Scientist: What is the target?

Colleague: It is TsaE from a Saprospiraceae bacterium, a protein involved in making the tRNA modification threonylcarbamoyladenosine. The site combines a hydrophobic stretch of the N-terminal helix, a patch around a tryptophan, and charged residues on nearby strands and helices.

Scientist: The target sequence, possibly one domain of the protein, is: MKITEMLEVSLYMIKTYTICSVAEMHALPARLVEDFPGSTVWLLSGDLGAGKTTLVQGLAQHLHAADLVTSPTFSIVQPYLLPEDRWLYHLDLYRLKSAEEAIEIGIEDYLDSGEWCVVEWPELIEPWWLSGYLRLEIRIKTDGCREVSGQLVTLD

The starting design, a 68-residue minibinder with three helices, is: SARREEVAALYRLRRSEYIAWVILQAAGGRLPSPEAVERALNSPEIRRLYAELERLLPKATDRILARE

Structure prediction before any mutation:
Amino acid sequence: MKITEMLEVSLYMIKTYTICSVAEMHALPARLVEDFPGSTVWLLSGDLGAGKTTLVQGLAQHLHAADLVTSPTFSIVQPYLLPEDRWLYHLDLYRLKSAEEAIEIGIEDYLDSGEWCVVEWPELIEPWWLSGYLRLEIRIKTDGCREVSGQLVTLD
Amino acid sequence: SARREEVAALYRLRRSEYIAWVILQAAGGRLPSPEAVERALNSPEIRRLYAELERLLPKATDRILARE
Repeated sequence: MKITEMLEVSLYMIKTYTICSVAEMHALPARLVEDFPGSTVWLLSGDLGAGKTTLVQGLAQHLHAADLVTSPTFSIVQPYLLPEDRWLYHLDLYRLKSAEEAIEIGIEDYLDSGEWCVVEWPELIEPWWLSGYLRLEIRIKTDGCREVSGQLVTLD
Repeated sequence: SARREEVAALYRLRRSEYIAWVILQAAGGRLPSPEAVERALNSPEIRRLYAELERLLPKATDRILARE
């Protein structure tokens, strides 16, 4: 498939959400689960302070996590226990220096586990992930609202 | 082996999709003209990304085969 065809498919597949409060960002994951059913690996990009951790907290609440999600700035992997002995892994790659370093911590084992995974700052590993995932980007608009774009990425 | 060639082809397809997405984001989420796409593909930024992805491809392929 040529680059131009990939561009057209991407535009068709993108769904956009306007989020203008912390409460709306916290509620967004329930809509994302409904709009993109079956995708449990979420790669979440956005500038610092865009609302990524708020989105993850909303997902954890939607999934009935036992513990509240906190920012993982000083921890790469934060596991949260879900009902029926399932897991949500919140990964933050901000401080990693290379794809090789992500491999050394076993990131692909989390992503291949069949559990929920949300990865903040995914750019280091995104070009190397061959399985399906939900690509999420949070952009800060000039009025202070966020534009969140979601796209299911598969290679089939 | 046949599997090695299959994995390499998947990584090259993934590379093309990722670069298309990078180009789309640089265009503000609007479909760029064919001329703008050509300029982007020839930019130093995209050329470096292609080169980096191609350079690492054998290692990435080896890693996924080792996990299988």

Colleague: All the structures and binding outcomes we discuss come from computation, and none is a measurement. Each candidate is compared with the working design, the best one up to that point.

Scientist: The first candidate is S16Q/P32L/K59Q. Ser16 lies against the target's Met6, loop residue Pro32 touches its Leu7, and Lys59 forms a salt bridge with its Glu100. What happens?

Colleague: The set is predicted to impair binding, so the starting design stays. Gln16 still meets Met6, but Leu32 and Gln59 make no lasting contact with the target. The lost charge pair and loop contact are plausible causes, though their effects can't be separated.

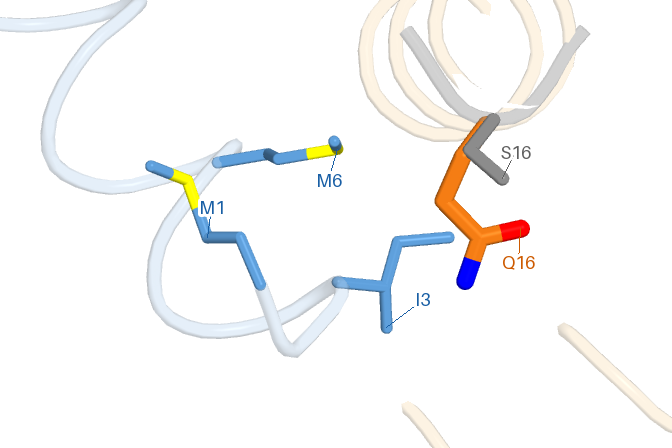
S16Q beside the target's Met1, Ile3 and Met6, with the old side chain gray, the new one orange and target residues blue. The close-ups each come from a single predicted structure, whose polar contacts are dashed; the discussion ignores those that don't recur across predictions.

Scientist: What about L13A/W21F/R30E? In helix 1, Leu13 grazes the target's Met6 and Leu155, and Trp21 rests on its Arg135. Loop residue Arg30 just reaches its Leu11.

Colleague: This is predicted to impair binding severely and is dropped. No reliable bound structure emerges, so there are no contacts to show which mutation matters.

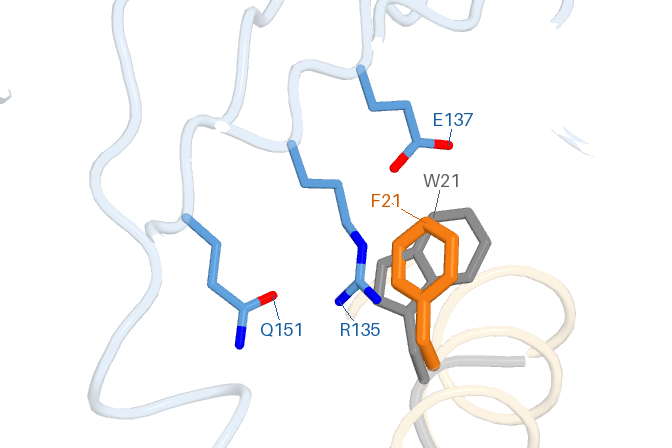
W21F with the target's Arg135, Glu137 and Gln151.

Scientist: And S16T/Q25R/L57I? Ser16 touches the target's Met6, Gln25 is at the edge of its Glu137 and Arg139, and Leu57 in helix 3 brushes its Trp128.

Colleague: These are predicted to improve binding, and all three enter the working design. Thr16 meets both Ile3 and Met6, Arg25 forms a salt bridge with Glu137, and Ile57 still only brushes Trp128. The binder's Ile19 and Leu41 also settle against Ile3. Both the added hydrophobic contact and the charge pair may contribute.

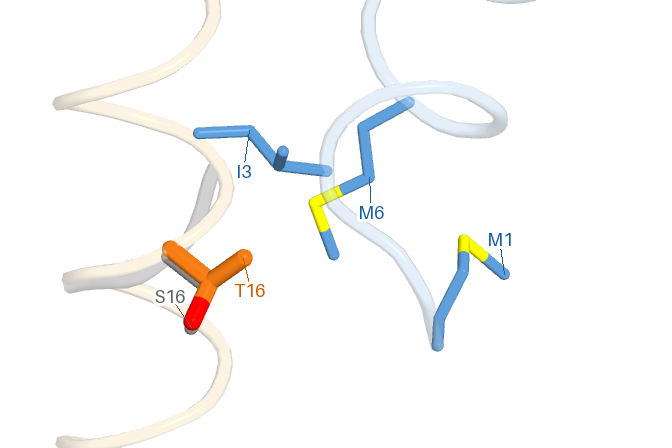
S16T near the target's Met1, Ile3 and Met6.

Scientist: Glu17 in helix 1 touches the target's Met6 and pairs with its Arg135. How does E17M fare?

Colleague: It is predicted to impair binding sharply, so Glu17 stays. Methionine touches Met6 and the target's Leu155 but cannot form the salt bridge. Nonpolar contact seems a poor exchange for an acid that balances Arg135.

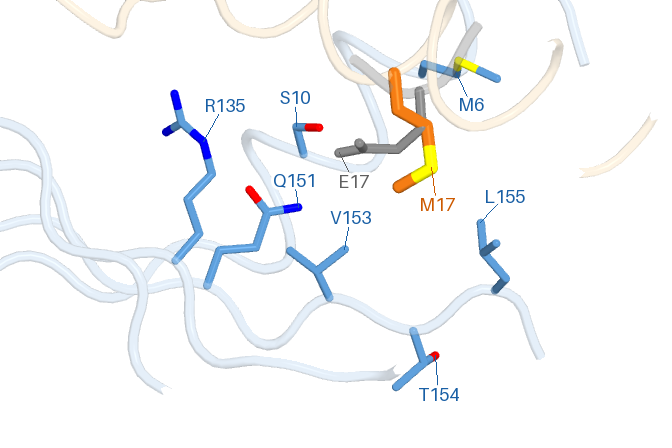
E17M among target residues including Met6, Arg135 and Leu155.

Scientist: W21S replaces the large helix 1 ring that rests on the target's Arg135. What does that do?

Colleague: Serine is predicted to improve binding and joins the working design. It still touches Arg135, and the binder's Ile57 now sits against the target's Trp128. A small, neutral residue may let the helices seat more comfortably, though the contacts offer limited evidence.

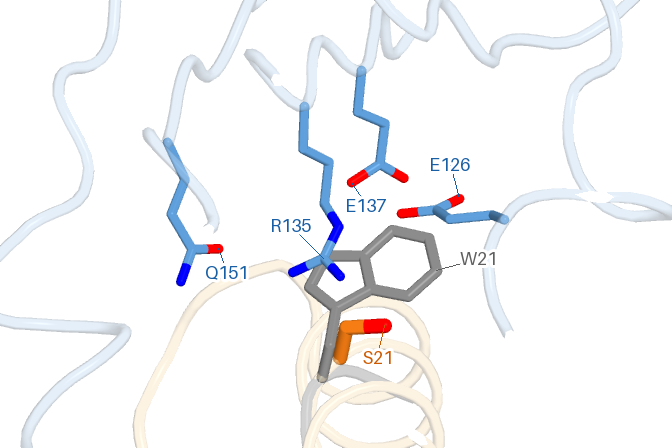
W21S with the target's Glu126, Arg135, Glu137 and Gln151.

Scientist: Take S21R/I23Y/I64L. Ser21 touches the target's Arg135, Ile23 touches its Leu7, and Ile64 in helix 3 skims its Leu130.

Colleague: The combination is predicted to impair binding greatly and is set aside. Arg21 hydrogen-bonds to the target's Ser10 and Gln151, Tyr23 has no stable contact, and Leu64 still skims Leu130. The salt bridge from the binder's Glu17 to Arg135 disappears. A long cation may disturb that pair, but the other mutations could share the blame.

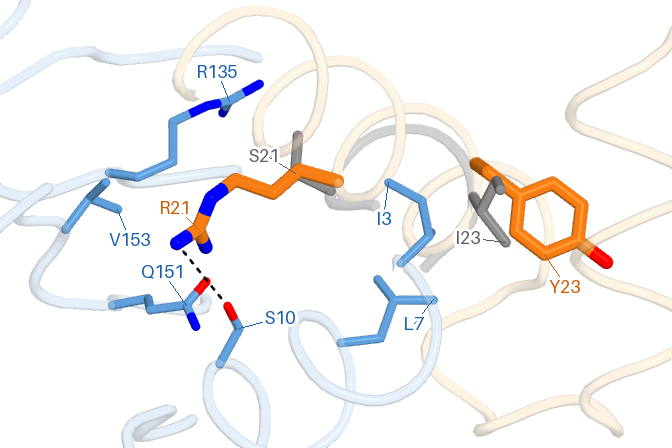
S21R and I23Y with target residues including Leu7, Ser10, Arg135 and Gln151.

Scientist: Ala36 in helix 2 has no consistent contact with the target. What does A36G do?

Colleague: Predicted binding is essentially unchanged, and alanine stays. Glycine makes no lasting contact either, so the interface probably depends little on this side chain.

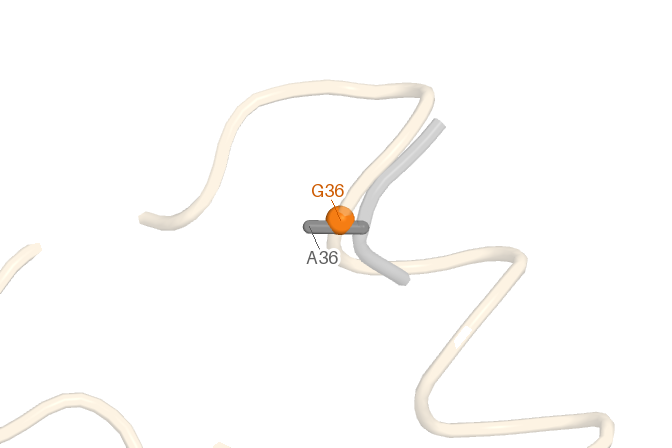
A36G, with no target residue near enough to be drawn.

Scientist: How about I19Y, where the helix 1 isoleucine lies against the target's Ile3?

Colleague: That is predicted to impair binding badly, so Ile19 is retained. Tyrosine hardly reaches Ile3. The binder's Ala20 shifts from Ile3 to the target's Met6, while its Leu13 and Thr16 lose Met6. The ring probably fits this hydrophobic cluster less well than a compact, branched side chain.

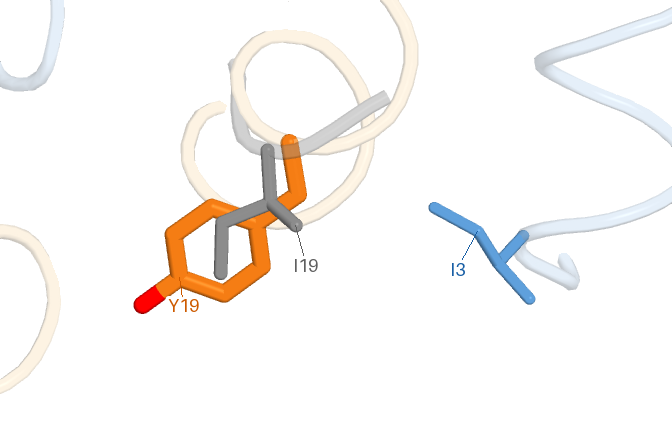
I19Y beside the target's Ile3.

Scientist: Then I64Y, at the helix 3 position that skims the target's Leu130?

Colleague: This mutation is predicted to improve binding and is carried forward. Tyr64 makes fuller contact with Leu130, and the binder's Arg25 is no longer close to the like-charged target Arg135. An aromatic ring may suit this spot, although neither contact change is necessarily the cause.

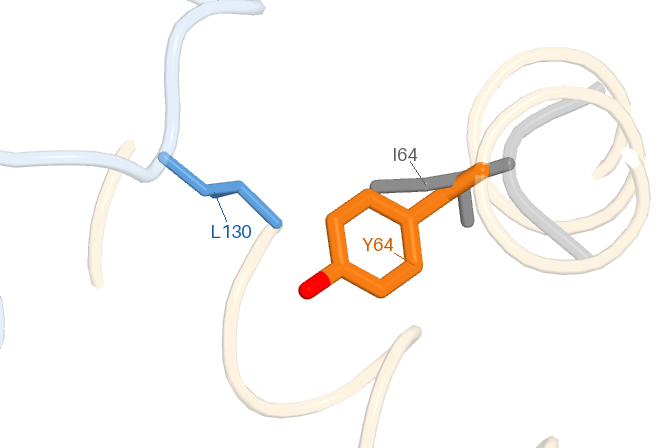
I64Y beside the target's Leu130.

Scientist: With Tyr64 resting on the target's Leu130, what does Y64H do?

Colleague: It is predicted to leave binding about the same, so tyrosine remains. Histidine only grazes Leu130, and the binder's Arg25 is near the target's Arg135 again. Those contacts therefore don't explain the tyrosine's advantage over isoleucine well; having a ring may matter more.

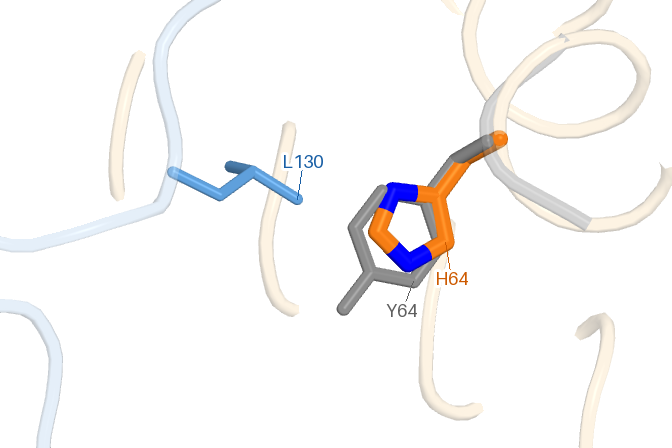
Y64H next to the target's Leu130.

Scientist: Consider R14A/Y18M/L24Q, all in helix 1. Arg14 pairs with the target's Glu126 and hydrogen-bonds to its Tyr133 and the backbone of Glu126 and Trp129. Tyr18 covers the target's Glu126 and Pro127, and Leu24 touches its Leu11.

Colleague: Together they are predicted to impair binding drastically and are discarded. The complex has no dependable predicted arrangement. Alanine can make none of the arginine's side-chain bonds, which makes R14A a natural suspect, but it isn't tested alone.

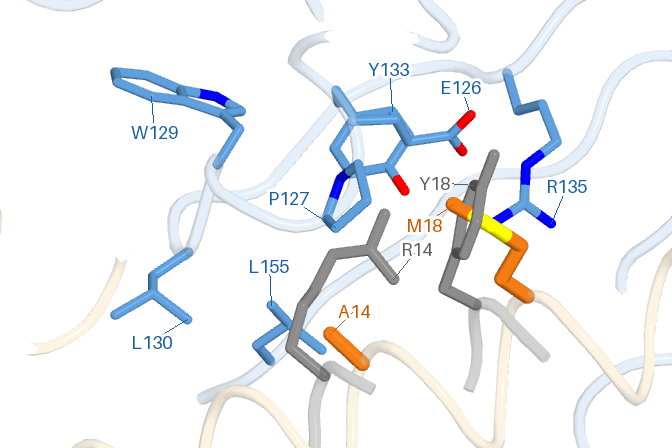
R14A and Y18M with target residues including Glu126, Pro127, Trp129 and Tyr133.

Scientist: What if S21D puts an acid where Ser21 touches the target's Arg135?

Colleague: Aspartate is predicted to impair binding, and serine stays. Asp21 hydrogen-bonds to the target's Ser10 and Gln151 and sits near its Glu126, without pairing with Arg135. The binder's Arg14 loses its salt bridge to Glu126, which pairs with the binder's Arg25 instead. The added charge likely upsets the existing network.

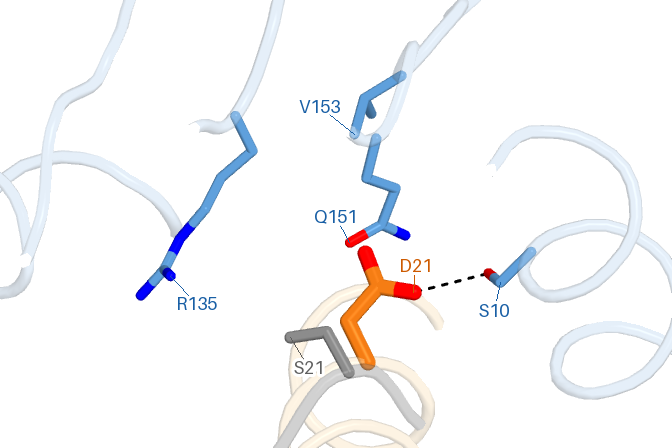
S21D with the target's Ser10, Arg135, Gln151 and Val153.

Scientist: Arg67, near the end of helix 3, forms salt bridges with the target's Glu108, Asp109 and Asp112. How does R67Q compare?

Colleague: Little change in binding is predicted, and arginine is kept. Gln67 loses those bridges and only brushes Glu108. Charge pairs at an exposed helix end may add little because water competes for them.

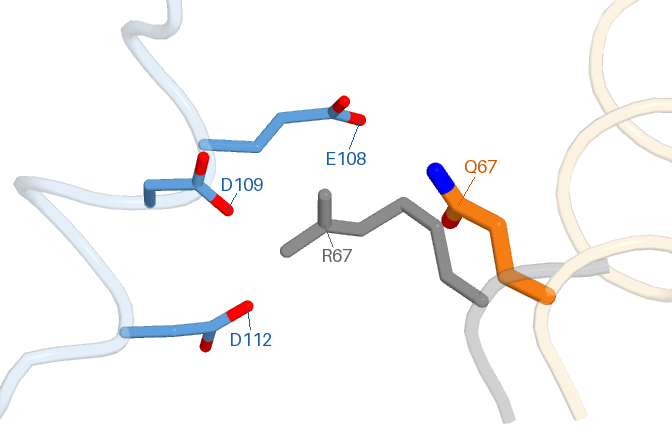
R67Q near the target's Glu108, Asp109 and Asp112.

Scientist: What of T16L/A20F/G29L? Thr16 meets the target's Ile3 and Met6, Ala20 meets its Ile3 and Leu7, and loop residue Gly29 just touches its Leu11.

Colleague: This candidate is predicted to impair binding heavily and goes no further. It yields no trustworthy bound structure. Phenylalanine may crowd the space where alanine fits, or leucine may strain a loop that needs glycine, but neither idea is isolated.

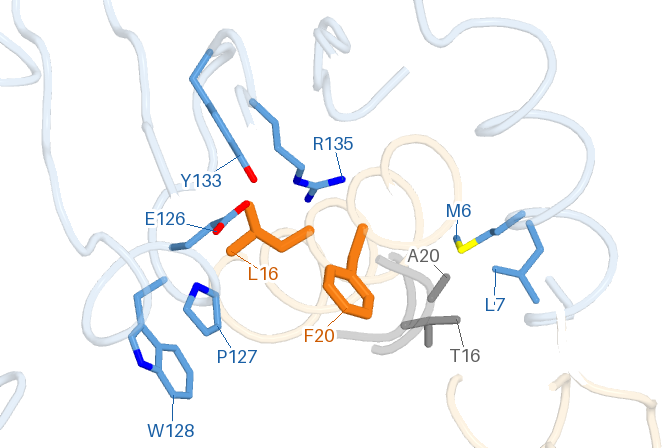
A20F and T16L laid onto the earlier design's pose, with target residues including Met6, Leu7, Pro127 and Trp128.

Scientist: Leu24 in helix 1 lies against the target's Leu11. And L24F?

Colleague: Binding is predicted to hold roughly steady, so leucine stays. Phe24 touches the target's Leu7 and Ile14 instead, apparently trading one hydrophobic contact for a comparable one.

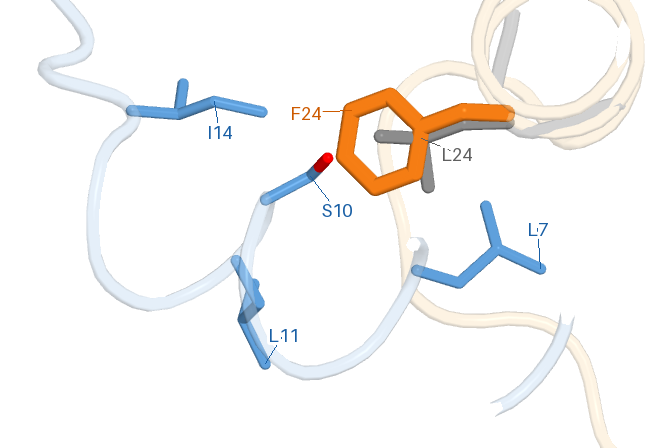
L24F with the target's Leu7, Ser10, Leu11 and Ile14.

Scientist: What does T16Q do, given that Thr16 touches the target's Ile3 and Met6?

Colleague: It makes no appreciable difference to predicted binding, and threonine remains. Gln16 keeps both contacts. This suggests that P32L or K59Q accounts for the decline with S16Q/P32L/K59Q, although the surrounding design differs.

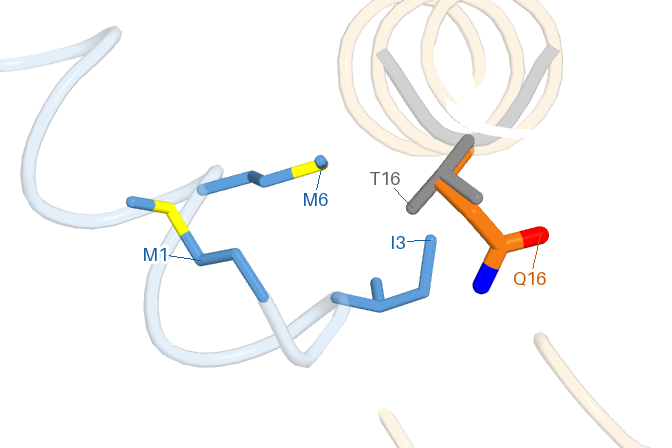
T16Q near the target's Met1, Ile3 and Met6.

Scientist: Y18F removes the hydroxyl from the helix 1 ring over the target's Glu126 and Pro127. Does that matter?

Colleague: The prediction is for much the same binding, so Tyr18 stays. Phenylalanine covers the same residues, suggesting that the ring supplies the useful contact.

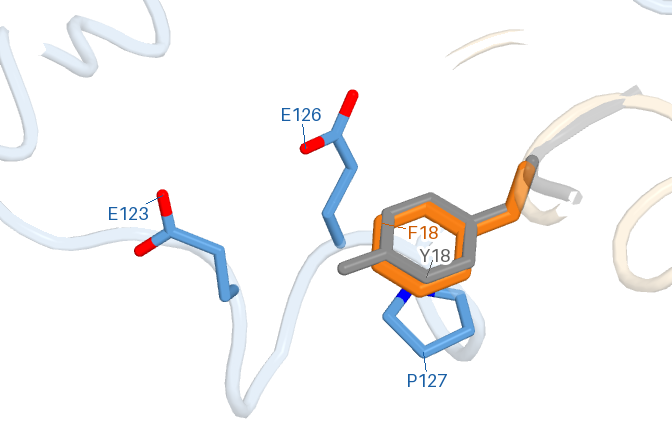
Y18F with the target's Glu123, Glu126 and Pro127.

Scientist: And L13E/Y18K/V37Y? Leu13 touches the target's Leu155, Tyr18 covers its Glu126 and Pro127, and Val37 in helix 2 meets its Leu7.

Colleague: These are predicted to impair binding severely and are not kept. No bound arrangement is predicted with confidence. Charges at two packing positions, or extra bulk beside Leu7, could be responsible.

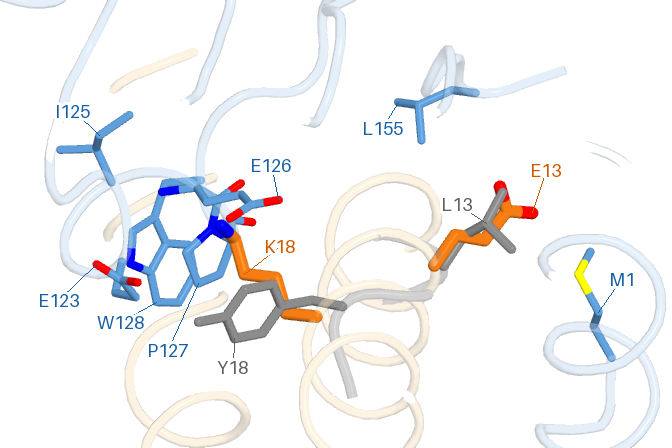
Y18K and L13E laid onto the earlier design's pose, with target residues including Glu126, Pro127 and Leu155.

Scientist: Which design comes out best overall?

Colleague: The one carrying S16T/W21S/Q25R/L57I/I64Y. It is predicted to improve binding greatly over the start, and its interface is modelled with confidence.

Its sequence is: SARREEVAALYRLRRTEYIASVILRAAGGRLPSPEAVERALNSPEIRRLYAELERLIPKATDRYLARE

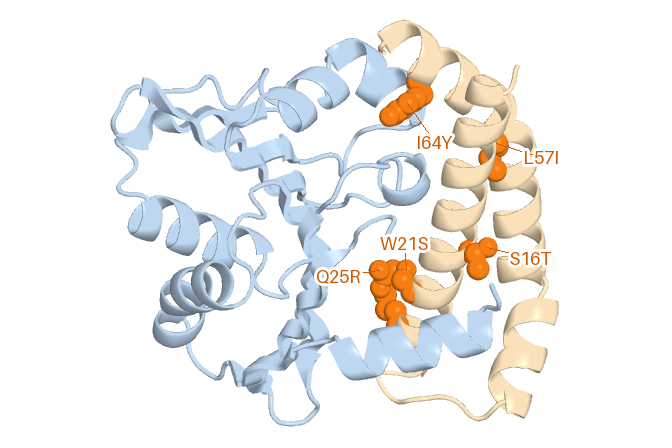
The final complex, with the target pale blue, the binder pale orange and side chains that differ from the start as orange spheres.

Scientist: So what does this target want from a binder?

Colleague: The predictions favor a polar core on helix 1: Arg14 bonding to the target's Glu126, Tyr133 and nearby backbone, Glu17 paired with its Arg135, and a small, neutral residue at binder position 21. Arg25 adds a bridge to the target's Glu137. Of these, only positions 17 and 21 are tested alone.

Around that core, they favor close hydrophobic contact. The binder's Ile19, Ala20 and Leu24 meet the target's Ile3, Leu7 and Leu11, with phenylalanine tolerated at 24. Tyrosine or phenylalanine at binder position 18 covers the target's Pro127. In helix 3, Leu53, Leu56, Ile57 and Ala60 gather around the target's Trp128, and tyrosine or histidine suits position 64 near its Leu130. Binder positions 16, 36 and 67 allow some variation.

The predictions argue against losing the binder's acid at 17, placing tyrosine at 19, or putting tryptophan or aspartate at 21. New hydrogen bonds appear to be a poor bargain here when they come at the cost of the central salt bridges.